The target is a MarR family transcriptional regulator from Alphaproteobacteria.

Target sequence: MPSQAMTSLEMMRRVSADAVRGAAADLTARQFALLLSIFMKPGPHAIRDLARQLDLPKPAVTRALDVLERQGFVRRKRDRHDKRDVSVHRTVKGAVFLYDYGETVAHRAEETRSCPSWIPVSQPPGPTSHPMS

Starting binder sequence: MEKLKKVLEKFKKKDASKMSKHPLGLAFLRELEDVDADEQELVFNAYEELQMKGLTTEEFKKSLIEEVEKIIKENQ

A model of the two together, with the target as the first chain:
């Protein structure tokens, strides 16, 4: 029986391959973690809070946000009362990108649980796969 | 507002009894991408507020339609 860890890795392989085939935005782990933090945690999202959450220096957060904003996934707004305070806002494009990704993860997680494809060389694949119910 | 009206009419036709809230909302957002940025912002703010309310799928659909209709009327 494949371990939970190996099943998770196969699911991640399938998700990653989907992203490559779909020419999805090629975000670094830092950029993606930042995007997920902005969309999955309640706002407001100040740069200093994002830096603290990920244990990153503020300049590193700013550089990652530059990429995310160029992709249209987030939008930065300066606080009218403290212009050094920048808040980060979600966009529709960012929401669609992440929510499509979430649907892909859910699909491949279900597929991998039903039909794992990795099997040791000495053990052929089973004769049948069950459809998920 | 013409594109937004088309998005709304397409959304009204979705069958909420056969979808959960997340897939229904995503279908709406995909169509919203092509709407002007100012209109997107107004609608997306309303969308996010409704997502936080713990509504059923039917309640979410009804409330989102009402908010978009209000936005259209106020911005004619």
């Amino acid at each position: 029986m494949p371990s939970q860890a190996m099943t998770s890795l196969e699911m991640m392989r399938r998700v990653s391959a989907d992203a490559v085939r779909g020419a999805a935005a090629d975000l670094t782990a830092r950029q993606f973690a930042l995007l997920l933090s902005i969309f999955m945690k309640p706002g407001p999202h100040a740069i200093r809070d994002l830096a603290r959450q990920l244990d990153l220096p503020k300049p590193a957060v700013t550089r990652a946000l530059d990429v995310l904003e160029r992709q249209g996934f987030v939008r930065r707004k300066r606080d009218r009362h403290d212009k050094r305070d920048v808040s980060v806002h979600r966009t529709v494009k960012g929401a669609v990108f992440l929510y499509d990704y979430g649907e892909t993860v859910a699909h491949r997680a279900e597929e991998t649980r039903s039909c794992p494809s990795w099997i040791p060389v000495s053990q052929p694949p089973g004769p049948t796969s069950h459809p998920m119910s | 507002m013409e594109k937004l009206k088309k998005v709304l009419e397409k959304f009204k036709k979705k069958d909420a009894s056969k979808m959960s809230k997340h897939p229904l909302g995503l279908a709406f957002l995909r169509e919203l991408e092509d709407v002007d940025a100012d209109e997107q912002e107004l609608v997306f703010n309303a969308y996010e507020e409704l997502q936080m309310k713990g509504l059923t799928t039917e309640e979410f659909k009804k409330s989102l339609i009402e908010e978009v209709e209000k936005i259209i009327k106020e911005n004619q």

All structures and binding effects here are predicted by computation, not measured.

## Mutant 1

Q: Is it true that L29M with E48W would leave binding unaffected?

A: No, predicted binding drops sharply. In the starting design, which remains the incumbent, L29 on helix 2 rests against target Y99, and E48 on helix 3 forms a salt bridge with target R90. Tryptophan cannot supply that charge, but the mutant cannot be placed reliably, so its contacts are unknown.

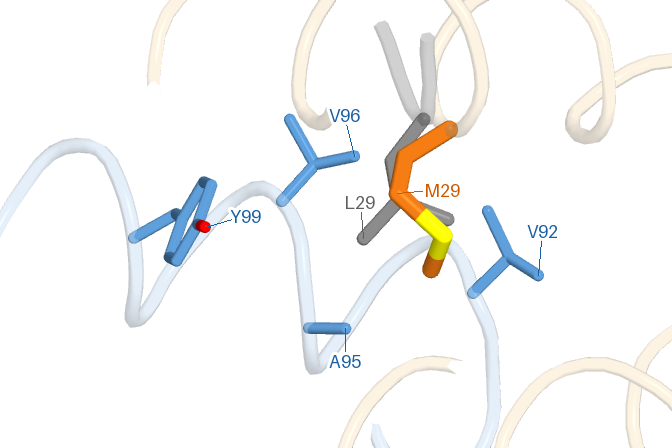
L29M beside target V92, A95, V96 and Y99, with the old side chain gray, the new one orange and target residues blue. Only one of the repeated predictions is pictured each time, with dashes for its possible hydrogen bonds; some don't hold up in repeat predictions, and the text doesn't count them.

## Mutant 2

Q: Does L29M with R30A impair binding?

A: Yes, severely, in the prediction. Alanine removes the charge pairing binder R30 with target D100, and no trustworthy complex emerges. L29M also appears in the previous mutant, but neither isolates it.

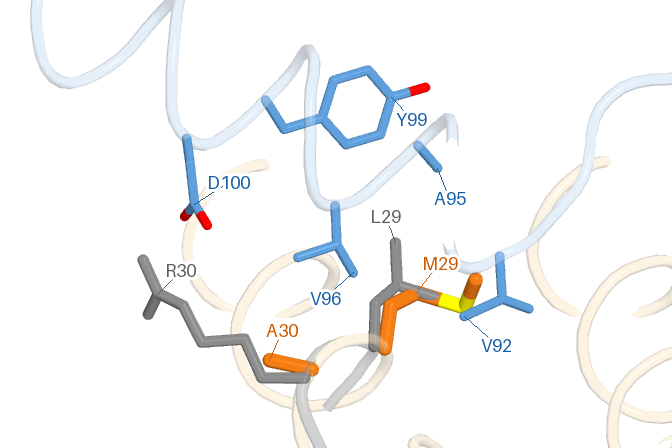
L29M and R30A overlaid on the incumbent's pose, near target V96, Y99 and D100.

## Mutant 3

Q: How do E41K and F44Q affect recognition of the target?

A: Predicted recognition suffers badly. Binder E41 pairs with target R75 and K77, while F44 covers target R90, T91, V92 and A95. Charge repulsion and lost hydrophobic packing are plausible causes, though the mutant's placement is uncertain.

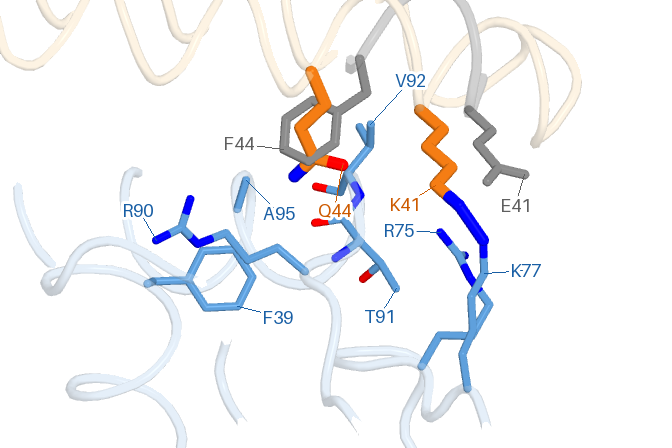
E41K and F44Q near target R75, K77, R90 and V92.

## Mutant 4

Q: Would P23Y with E48I leave binding unaffected?

A: No, computed binding drops. Binder position 23 makes no stable contact before or after. I48 trades the salt bridge to target R90 for packing against target M40, and the binder shifts, losing contacts with target V92 and V96 while gaining others. The bridge may help orient it.

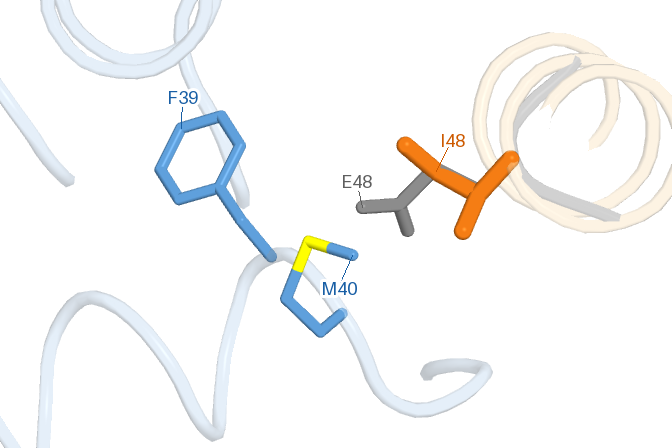
E48I near target F39 and M40, with the incumbent overlaid on the new pose.

## Mutant 5

Q: Do L26M, Q40F and E48K impair binding?

A: Yes, modelled binding is greatly impaired. M26 exchanges target Y99 for D100, F40 stays on target V92, and K48 leaves target R90 for Y99. The binder shifts and its E41 loses its salt bridges. Repulsion between K48 and target R90 may contribute.

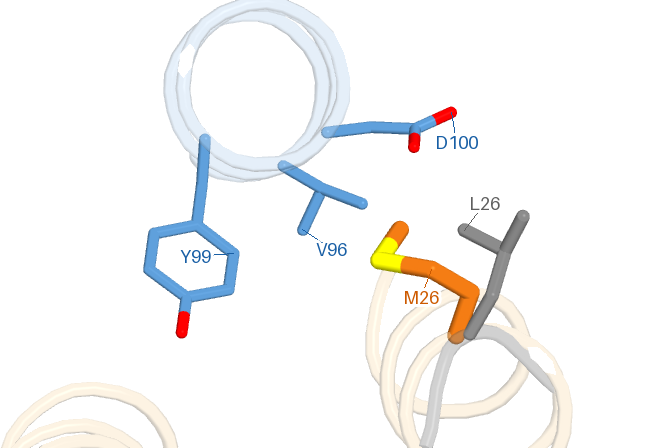
L26M near target V96, Y99 and D100, with the incumbent overlaid on the new pose.

## Mutant 6

Q: Could you help me understand how H22Y, E33L and F44L affect recognition?

A: Predicted recognition improves, making this the incumbent. Y22 keeps histidine's contact with target Y99, adds a hydrogen bond to its backbone and reaches target E103. L33 extends beyond target V96 to V92 and K93, a largely nonpolar patch that probably suits leucine better than glutamate. L44 retains target R90, T91 and V92 but releases A95. No single change can claim the gain.

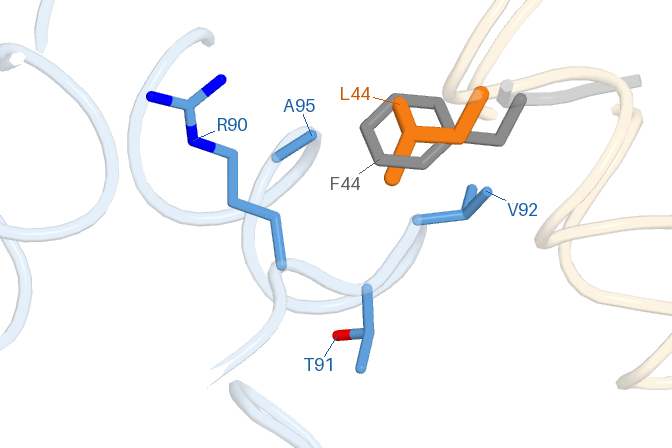
F44L beside target R90, T91, V92 and A95.

## Mutant 7

Q: Is it true that L33E with L44F would leave binding unaffected?

A: No, predicted binding falls steeply. E33 touches only target V96, and although F44 regains target A95, binder Y22 loses its backbone hydrogen bond. Tyrosine alone therefore seems insufficient: at least one of the two leucines matters.

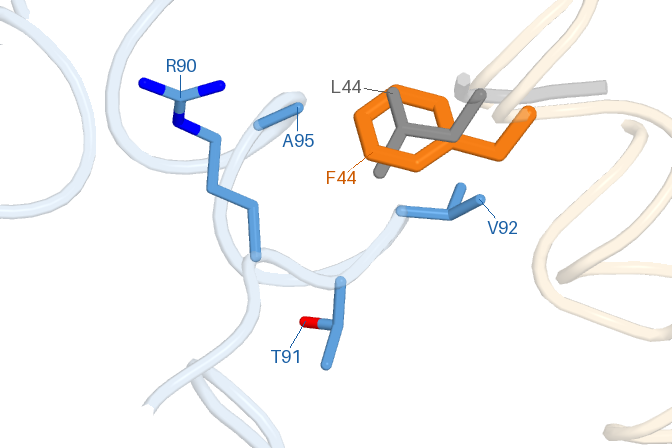
L44F beside target R90, T91, V92 and A95.

## Mutant 8

Q: Does P23A with L26S impair binding?

A: Yes, computed binding weakens. Binder P23 only grazes target E103, so alanine gives up little contact. L26 spans target V96, Y99, D100 and E103, whereas the small, polar serine reaches only Y99, the likelier cause.

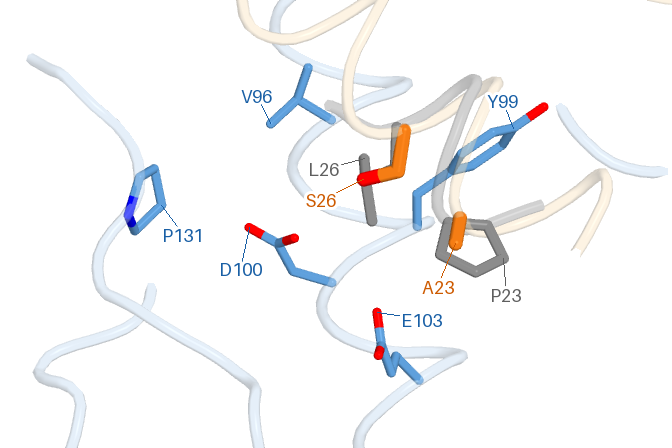
L26S and P23A near target V96, Y99, D100 and E103.

## Mutant 9

Q: What do A37E and S63A do to recognition?

A: Modelled recognition improves, and both changes join the incumbent. Where A37 scarcely reaches target R75, glutamate forms a salt bridge. That probably explains the gain, since binder position 63 has no lasting target contact either way.

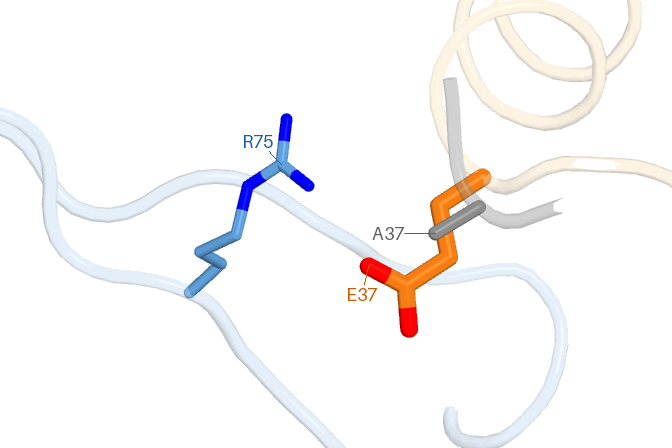
A37E beside target R75.

## Mutant 10

Q: Would Y22E with L44R leave binding unaffected?

A: No, a large drop is predicted. E22 loses tyrosine's hold on target Y99 and E103, perhaps repelled by the latter. R44 preserves leucine's contacts and hydrogen-bonds to the backbone of target R90, so suspicion falls mainly on Y22E.

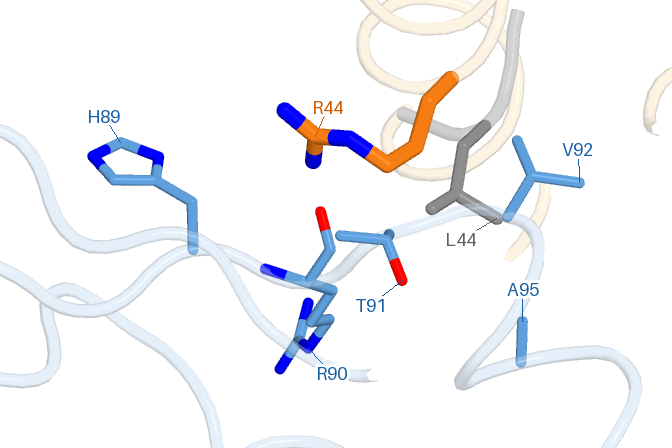
L44R beside target R90, T91 and V92.

## Mutant 11

Q: Does P23S with V35A impair binding?

A: No, it improves predicted binding, and this mutant becomes the incumbent. Serine donates a hydrogen bond to target E103, which proline cannot do. Binder loop position 35 has no persistent contact before or after, so S23 is the likelier contributor.

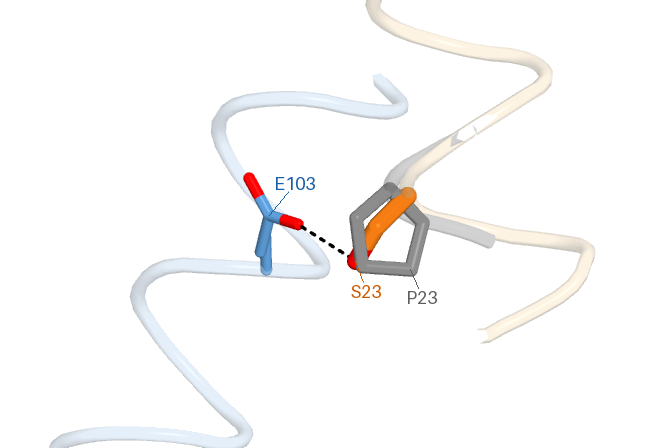
P23S beside target E103.

## Mutant 12

Q: Could you explain the effect of L26R and E37D on recognition?

A: Predicted recognition suffers. R26 gains salt bridges with target D100 and E103 but leaves V96, and binder S23 loses its hydrogen bond. The shorter D37 no longer bridges to target R75. The new charge pairs apparently cannot repay these losses.

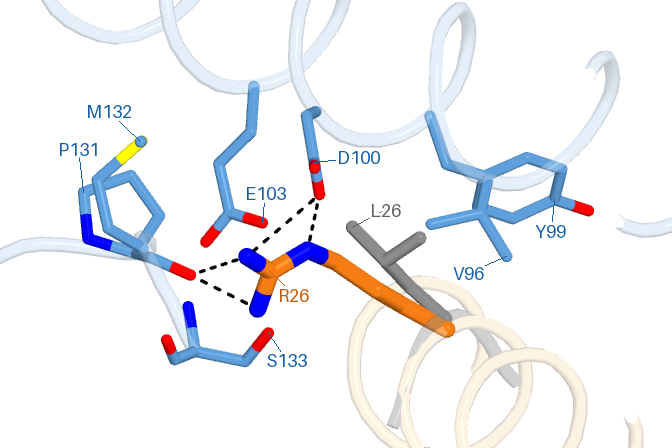
L26R near target V96, Y99, D100 and E103.

## Mutant 13

Q: Do L26V, L32F and E48D impair binding?

A: Yes, binding is expected to weaken. V26 retains only target Y99, and F32 merely brushes target V92, where leucine sits closely. D48 keeps the bridge to target R90 but loses the hydrogen bond to target Y99. Reach and shape seem to matter even when chemistry is conserved.

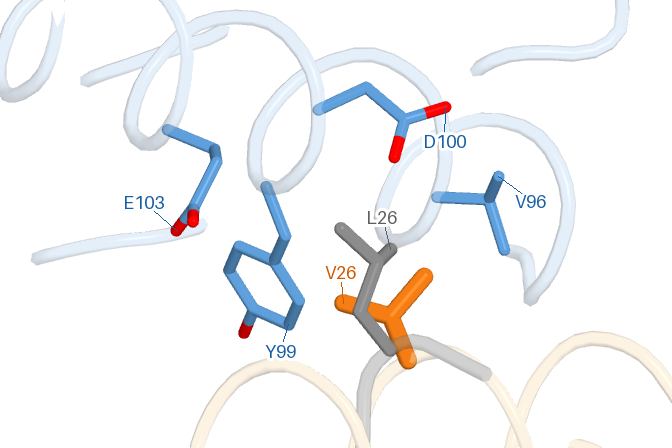
L26V near target V96, Y99, D100 and E103.

## Mutant 14

Q: Is binding indifferent to S23N, L26S and R30V?

A: No, computed binding drops sharply. N23 loses the hydrogen bond to target E103, S26 again reaches only target Y99, and V30 keeps target V96 but cannot pair with D100. These losses along helix 2 probably add up.

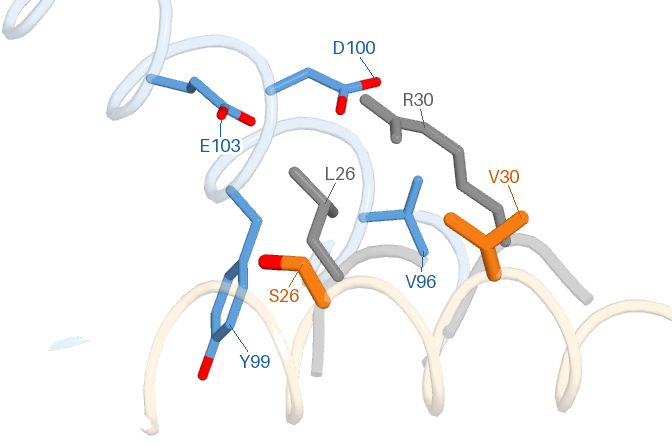
L26S and R30V near target V96, Y99, D100 and E103.

## Mutant 15

Q: Does Y22E with L44K impair binding?

A: Yes, predicted binding is far weaker. E22 again lets go of target Y99 and E103. K44 abandons leucine's packing and brings a positive charge near target K77, presumably a repulsive pairing. Binder E48 also loses its bridge to target R90.

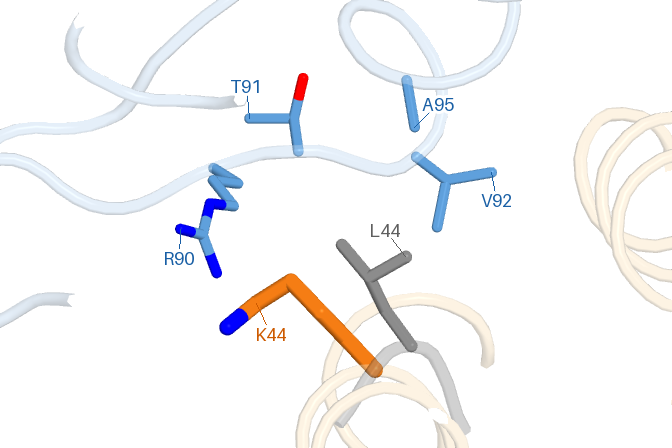
L44K near target R90, T91, V92 and A95.

## Mutant 16

Q: How do Y22Q and Q40W affect recognition?

A: Modelled recognition suffers greatly. Q22 touches target E103 but loses the packing and hydrogen bond with Y99. W40 stays on target V92, while binder L29 loses that contact and E41 parts from target K77. The missing tyrosine ring, tryptophan's bulk or both may be responsible.

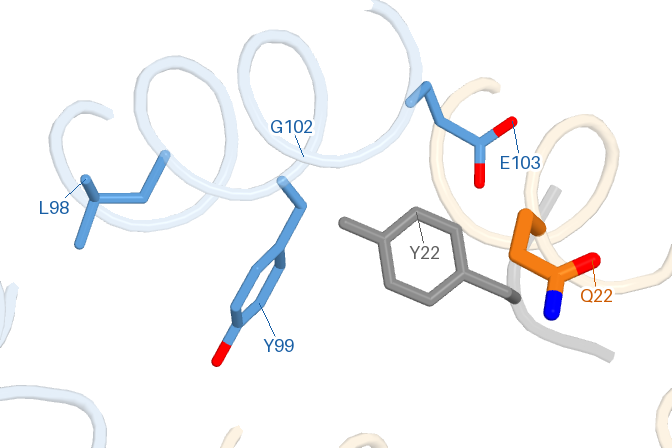
Y22Q near target L98, Y99, G102 and E103.

## What the predictions favor

The best design is mutant 11, carrying H22Y, P23S, E33L, V35A, A37E, F44L and S63A. It is predicted to bind far better than the start, with a confidently modelled interface.

Final sequence: MEKLKKVLEKFKKKDASKMSKYSLGLAFLRELLDADEDEQELVLNAYEELQMKGLTTEEFKKALIEEVEKIIKENQ

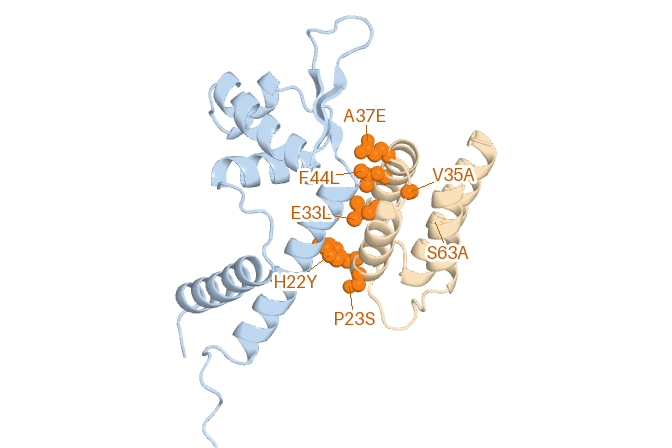
The final complex, with the target pale blue, the binder pale orange and side chains that differ from the start as orange spheres.

The predictions favor a hydrophobic center, with binder leucines 26, 29, 32, 33 and 44 covering the target surface around V92, V96 and Y99, and binder Q40 alongside. At one edge, they favor tyrosine at binder position 22 to pack against target Y99 and bond to its backbone, and serine at 23 to bond to target E103. Complementary charges surround the center: binder R30 meets target D100, while binder E37, E41 and E48 meet target R75, K77 and R90, respectively.

Because every mutant combines changes, these preferences are inferred. They argue against replacing the binder's Y22 ring, making position 26 smaller or charged, shortening the glutamates at 37 and 48, or putting positive charge at 41, 44 or 48, opposite the target's basic residues.